A binder for this site on the SOUL heme-binding protein of a Flavobacteriaceae bacterium faces a mixed surface. Aromatic rings lie among charged and polar groups in a target loop, with further nonpolar side chains on the neighbouring helix and strands. The chemical problem is to cover those rings while giving partners to the polar groups that lose their water. All structures and outcomes here come from computation, so they are plausible predictions that no experiment has checked.

Target sequence: MLFHFILMTFIMAQSYQTQPYELISVHQDVEIRYYPSAMKVKVSGPLRNNGNFNALFRYISGDNDSREKIAMTTPVYMKTQDDVQTMEFVLPEKYLESAPQPSANGVKVYQSEQAYFAAIRYSGYSNESKVMGAKQNLFSVLNKEQIEIMGDILVLSYDSPYKFYNRRNEVMVKVKPVDLEKP

Starting binder, a 90-residue miniprotein: NNLTEEEMEELDKEAEKAMIKLHKLVMKKIAEKNGEEEDDEFSPEFKFFELPGNLDKWVKEQKKKVDFDNDPELMKALLEVQKLLKEMFQ

The two are predicted to dock like this:
């Protein structure tokens, strides 16, 4: 018991805060989650460059109207549509009602709606093949469980770009909540 | 390799620290070469990559901007990353 406590504490000392959610149910390797509202910062730009990450990182590093440094959290959200990537950071809970305004054009803060999501994990560095495989598995489970899908997939990244082993990634999609209460 | 999950996680944390150090040092040397002062906070610029070839590719691109071969500090930082990745994946 004491040995496990020390190990858990050591591992958690290197982690960023993770966006809170409520686990609703598990179906095979798919989690159904409730996410409360969160303040987020987003930017869109051409697929396959680091400009989106750099713009958001500058915002949390003080490139805002208050020159305020904001703690980074996980996950980082990515959505790709028609060669445009939208990337989002989740701000710490203390910013839920108000956040500093971005100084850079194209960087926007917004409050997300509370919603239900289904998520499936995959490991290693992300690539298109892994994302598509995870999506197929996710949709197969949701269709089998008759859980209605309500939007496009999101790709979630939980680890620094410098982590080489045991990376956590997810494919996530909004789902309809009514069916989640039936046995 | 014959490493435990715990040993892999420990090596990975050391490799992360070593890689951050290498990247910061590269940015410092680029700024010095251009006559600029490095006064901005570090911004991670790594793309997703698969190992081990992606480190070599990244280093090859950085060698266009800084001289690794005649900079003992850069070479030491690079060798530390390479050593750790070799222990993890070979």
């Amino acid at each position: 018991m004491l040995f496990h406590f020390i190990l858990m504490t050591f591992i958690m000392a290197q982690s960023y805060q993770t966006q809170p959610y409520e686990l609703i149910s598990v179906h095979q390797d798919v989690e159904i989650r409730y996410y409360p509202s969160a303040m987020k910062v987003k930017v869109s730009g051409p697929l396959r460059n680091n400009g989106n990450f750099n713009a958001l990182f500058r915002y949390i590093s003080g490139d805002n109207d208050s020159r305020e440094k904001i703690a980074m959290t996980t996950p980082v959200y990515m959505k790709t549509q028609d060669d445009v990537q939208t990337m989002e950071f989740v701000l710490p809970e203390k910013y839920l009602e108000s956040a500093p305004q971005p100084s850079a054009n194209g960087v926007k803060v917004y409050q997300s709606e509370q919603a239900y999501f289904a998520a499936i994990r995959y490991s290693g560095y992300s690539n298109e093949s892994k994302v598509m495989g995870a999506k197929q598995n996710l949709f197969s489970v949701l269709n089998k469980e008759q859980i209605e899908i309500m939007g496009d997939i999101l790709v979630l990244s939980y680890d620094s770009p410098y982590k080489f082993y045991n990376r956590r990634n997810e494919v996530m999609v909004k789902v309809k909540p009514v069916d989640l209460e039936k046995p | 390799n014959n490493l435990t999950e715990e040993e892999m996680e420990e090596l990975d944390k050391e490799a992360e620290k070593a890689m951050i150090k290498l990247h910061k040092l590269v940015m410092k040397k680029i700024a010095e070469k251009n006559g600029e002062e490095e006064d901005d906070e570090f911004s991670p610029e790594f793309k997703f990559f698969e190992l081990p070839g992606n480190l070599d590719k990244w280093v090859k691109e950085q060698k266009k901007k800084v001289d690794f071969d005649n900079d003992p500090e850069l070479m030491k930082a690079l060798l530390e990353v390479q050593k750790l990745l070799k222990e993890m994946f070979q």

At the outset, the binder's first helix runs along target Y162, K163, F164 and Y165. Its third helix and the long loop after the first helix also meet target F164. Each variant is made from the incumbent, the best design so far, and residues belong to the binder unless marked as the target's.

## Variant 1: F48W

The loop substitution F48W leaves the prediction essentially unchanged. Although the binder shifts on the target, neither the phenyl ring nor the larger indole finds a lasting contact. The starting design remains the incumbent.

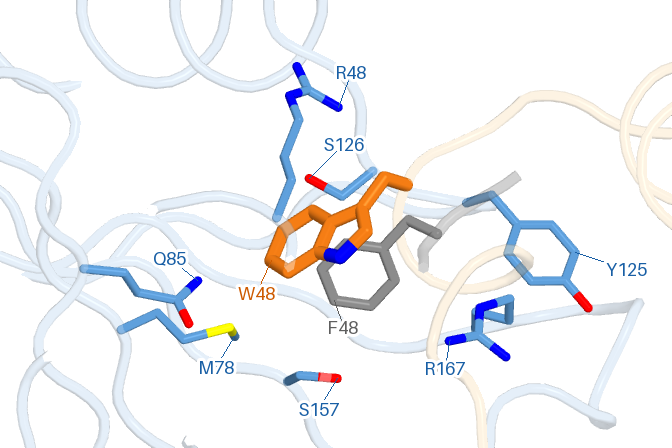
F48W near target M78, Y125 and S157, with the old side chain gray, the new one orange and target residues blue. Here and below, any dashes link polar atoms that lie close in one sampled model; the description keeps to bonds found in a majority of the models.

## Variant 2: F48W, F49N, L51F, P52N

Combining F48W with F49N, L51F and P52N brings a predicted gain, and all four are carried forward. In a shifted pose, W48 now lies against target F53, V76, S160 and P161. F51 covers target P161, Y162 and F164, where leucine reached only the last. Position 49 gives up target F164, and both new asparagines merely graze the surface.

Since tryptophan alone made no difference, its neighbours may let the loop present it to the nonpolar patch, but the gain belongs to the group.

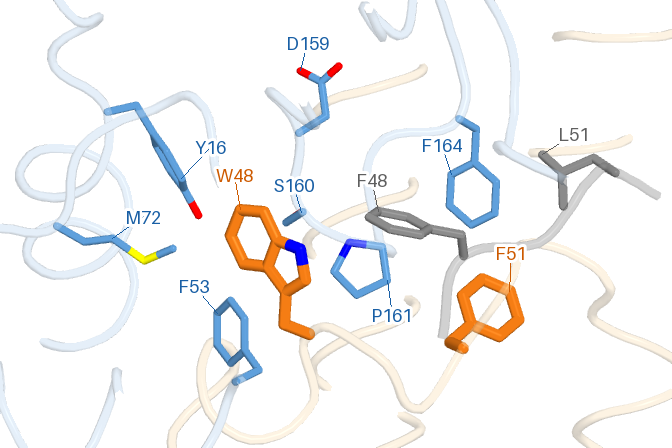
F48W and L51F near target F53, P161 and F164, with the old binder laid onto the new pose.

## Variant 3: L85D

In the third helix, L85D causes a large predicted loss. Leucine rests against target F164, whereas aspartate makes no stable contact, and F51 also loses target Y162. A short, charged side chain is probably a poor replacement for hydrocarbon beside this ring.

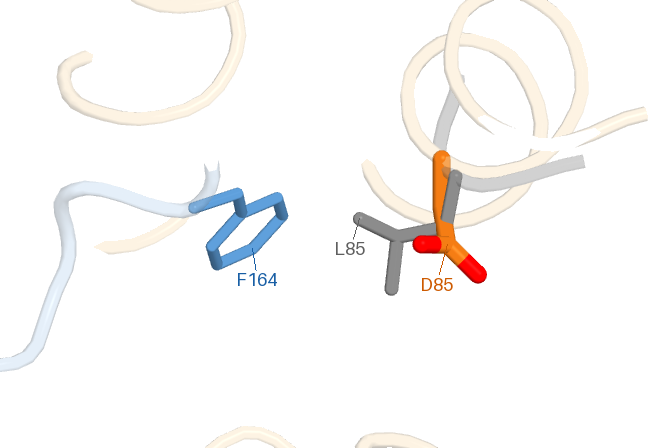
L85D beside target F164.

## Variant 4: E9S, S43T, F51E, L85Q

A large predicted loss follows E9S, S43T, F51E and L85Q. The variant cannot be placed reliably, so its contacts are unknown. It removes the carboxylate that pairs with target K163 and two nonpolar partners of target F164, any of which could matter.

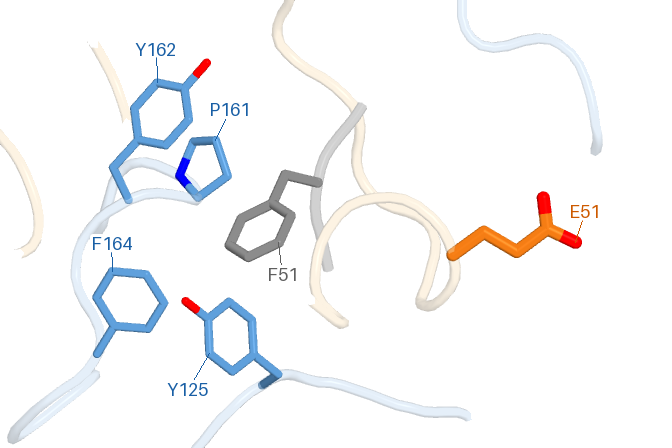
F51E near target P161, Y162 and F164, with the variant laid onto the earlier design's pose.

## Variant 5: K47D

Reversing a loop charge with K47D yields neither a predicted gain nor a loss, and the incumbent stays. Lysine brushes target P161 and Y162, while aspartate brushes target N50 and Y162. Such glancing contact may explain the tolerance for either charge.

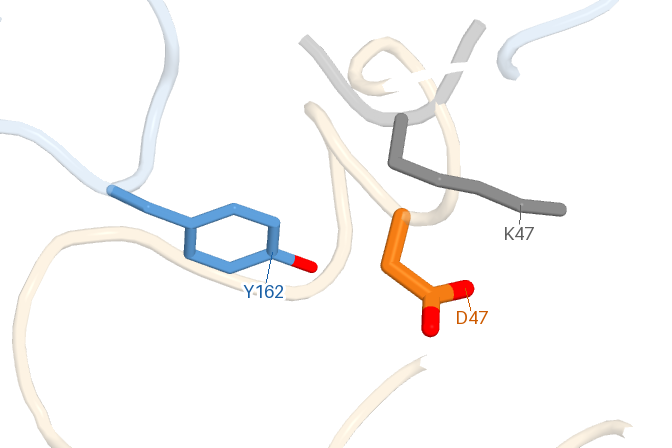
K47D beside target Y162, with the old binder laid onto the new pose.

## Variant 6: E38F, K47D, Q62H

Together, E38F, K47D and Q62H produce a large predicted loss, and no dependable binding geometry emerges. Neither loop residue E38 nor second-helix Q62 had a steady target partner, and K47D alone was neutral, so the contacts do not explain the result.

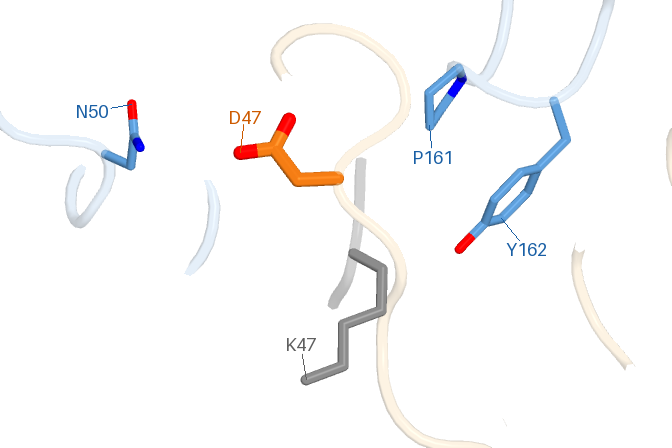
K47D near target N50, P161 and Y162, with the variant laid onto the earlier design's pose.

## Variant 7: N52H

The single loop substitution N52H incurs a large predicted loss. Both side chains only skim target Y125, but the pose moves and F42 picks up target F57. The local contacts offer little explanation, though asparagine may support a loop shape that histidine disturbs.

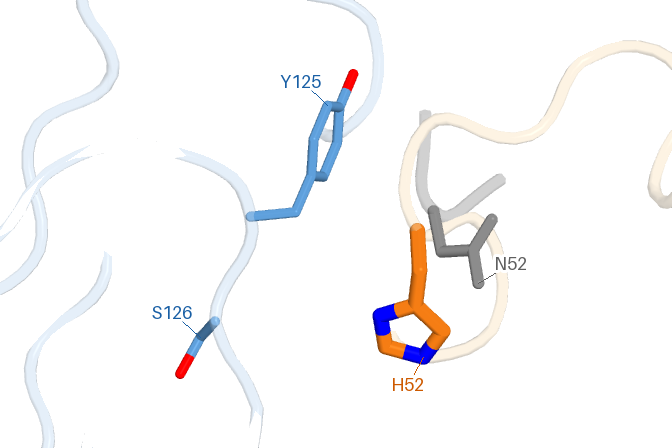
N52H near target Y125 and S126.

## Variant 8: M8W, D12L, E45I

With M8W, D12L and E45I, the predicted loss is large and the binder's placement becomes uncertain. In the incumbent, M8 touches target Y165, while D12 forms a salt bridge with target K163 and hydrogen bonds to the backbone of target F164 and Y165. Leucine can make none of these polar interactions, a plausible cause that cannot be separated from the other two substitutions.

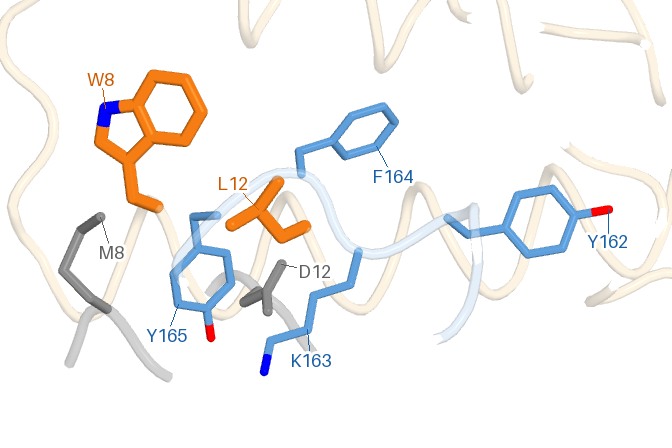
D12L and M8W near target K163, F164 and Y165.

## Variant 9: E45F, K47D, L79E

E45F, K47D and L79E deliver a predicted gain, making this variant the incumbent. Where E45 only grazed target F53, F45 nestles among target Y16, F53, F57, M72 and D159 through P161. D47 now hydrogen bonds to target Y162, and position 79 in the third helix stays out of the interface.

Exchanging a carboxylate for a ring in these largely nonpolar surroundings is an attractive explanation, although E45F is not tested alone.

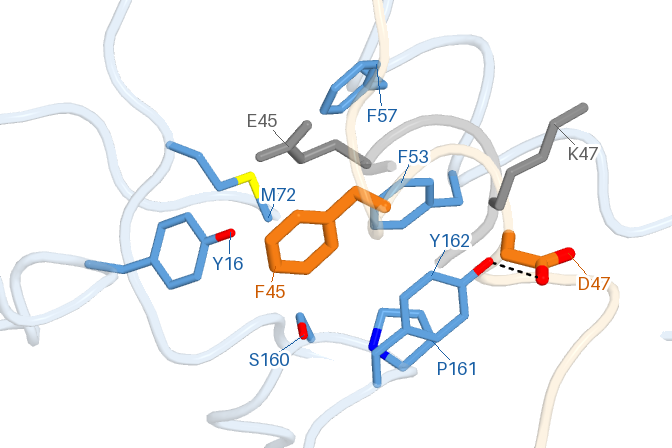
E45F and K47D among target Y16, F53, F57, M72 and Y162.

## Variant 10: W48M, F51R, L85V

The set W48M, F51R and L85V leads to a large predicted loss. W48 had been lying against target F53, V76, M78 and S157, and F51 against target P161, Y162 and F164. In the altered pose neither replacement holds a contact, while V85 still reaches target F164. This pattern suggests that losing the two loop aromatics is the main cost.

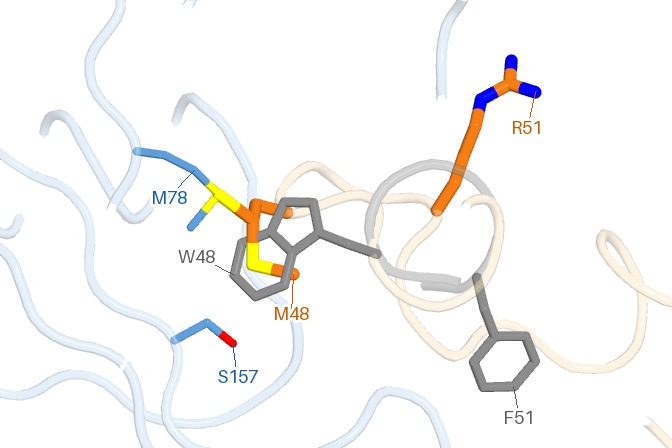
W48M and F51R with target M78 and S157, the old binder laid onto the new pose.

## Variant 11: E38F

On its own, E38F gives a predicted gain and joins the incumbent. Neither side chain holds on to the target, so the effect appears indirect. As the pose shifts, D12 adds packing against target K163 and F164, and E16 recovers a hydrogen bond to target S160, while F45 leaves target Y16. The same substitution was part of the loss in variant 6, which shows how little a combined result can say about one member.

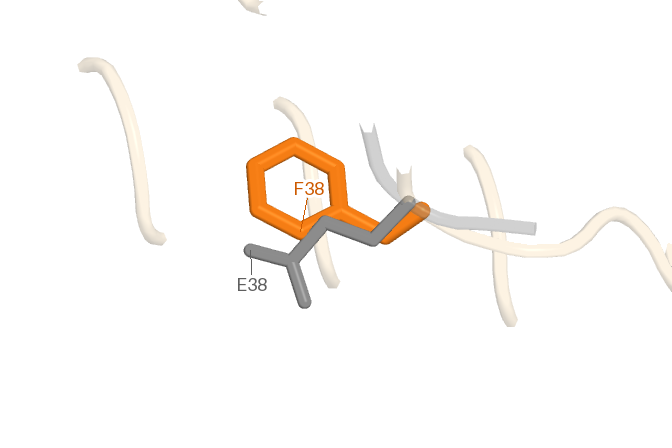
E38F with the old binder laid onto the new pose and no target residue close enough to draw.

## Variant 12: D12S, F46Q, N49V

Introducing D12S, F46Q and N49V results in a large predicted loss. S12 retains only the hydrogen bond to the backbone of target Y165, and both salt bridges to target K163 disappear. Q46 trades phenylalanine's packing against target F53 and S160 through Y162 for contacts with target N50 and F57. V49 preserves its predecessor's contacts, so the other two substitutions are the likelier causes.

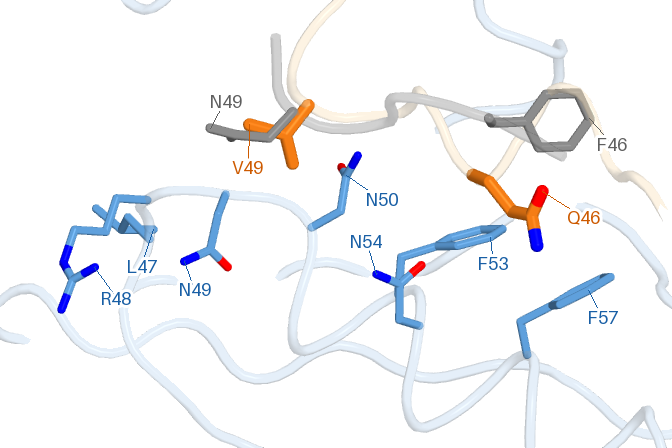
F46Q and N49V near target N49, N50, F53 and F57.

## Variant 13: M8I, E16V, I20Q, D47H

The predicted loss is large for M8I, E16V, I20Q and D47H. All three new helix residues pack against the target, but V16 cannot make glutamate's hydrogen bond to target S160, and H47 lacks aspartate's bonds to target N50 and Y162. Packing apparently does not compensate for the missing polar links, though no single cause is isolated.

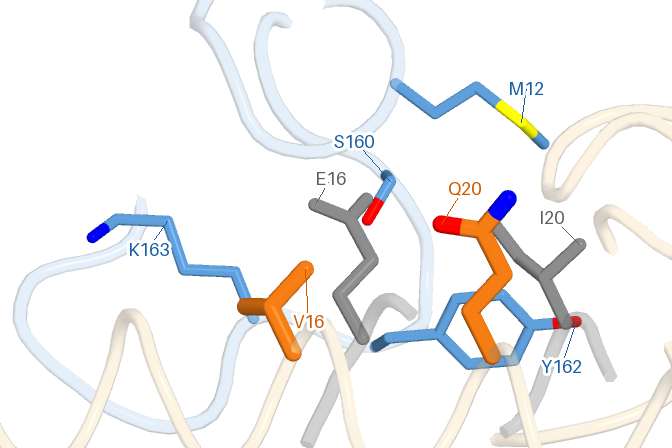
E16V and I20Q near target S160, Y162 and K163.

## Variant 14: E16Q, K17E, W48M, E50L

A predicted loss accompanies E16Q, K17E, W48M and E50L. M48 keeps four nonpolar target partners, F53, V76, M78 and M87, but loses target S157, P161 and a backbone hydrogen bond to target N50. Q16 drops the bond to target S160, and position 17 remains uninvolved. New packing of L50 against target N49 and N50 seems too little to offset these losses.

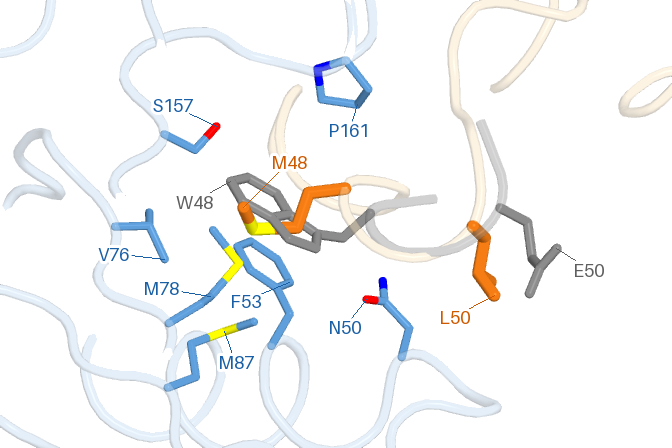
W48M and E50L among target N50, F53, V76, M78 and M87.

## Variant 15: H23M

In the first helix, H23M carries a large predicted loss. Histidine both touches target Y162 and hydrogen bonds to it, whereas methionine keeps only the packing, and the pose shifts. The directional bond probably helps hold the helix in register.

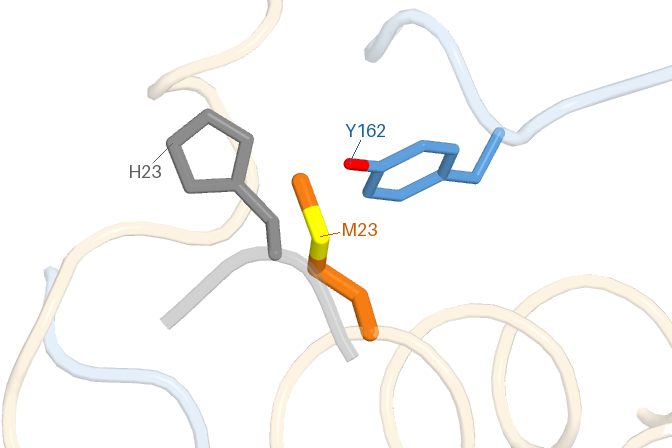
H23M beside target Y162.

## Variant 16: M19W

Enlarging a first-helix side chain with M19W gives a predicted loss. Tryptophan keeps methionine's contact with target Y162 and adds target F164, but E16 loses its bond to target S160 and D12 its packing against target K163. The bulky ring may win its extra contact at its neighbours' expense.

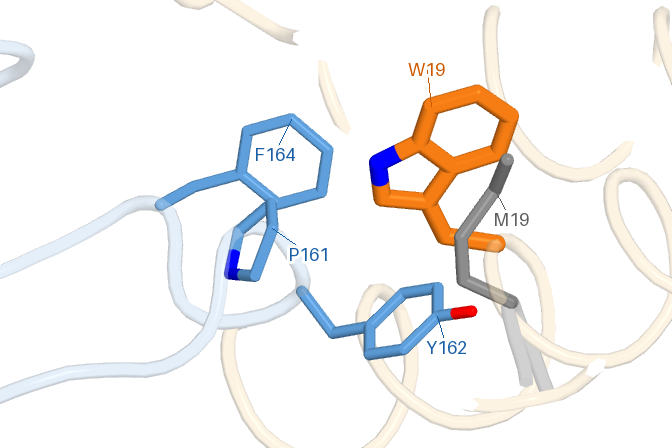
M19W near target P161, Y162 and F164.

## What the site asks of a binder

The best design is variant 11, a large predicted gain over the start, with a confidently modelled interface. It carries E38F, E45F, K47D, F48W, F49N, L51F, P52N and L79E.

Final sequence: NNLTEEEMEELDKEAEKAMIKLHKLVMKKIAEKNGEEFDDEFSPFFDWNEFNGNLDKWVKEQKKKVDFDNDPELMKALEEVQKLLKEMFQ

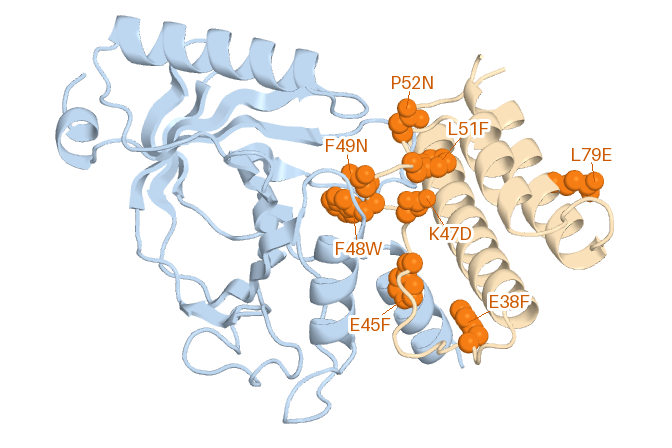
The final complex, with the target pale blue, the binder pale orange and side chains that differ from the start as orange spheres.

The predictions favor a first helix with well-placed polar groups: carboxylates at 9 and 12 for target K163, with D12 also bonding to the target backbone, glutamate at 16 for target S160, and histidine at 23 for target Y162. In the loop they favor aromatics, with F45, F46 and W48 spread over the patch around target F53, F57 and V76, and D47 adding hydrogen bonds. Around target F164 they favor the nonpolar cover of A15, F51, L85 and F89.

Single substitutions support phenylalanine at 38 and argue against aspartate at 85, methionine at 23, tryptophan at 19 and histidine at 52. Less directly, the combined variants advise against replacing the loop's aromatic rings or removing the acidic groups with which the first helix meets the target.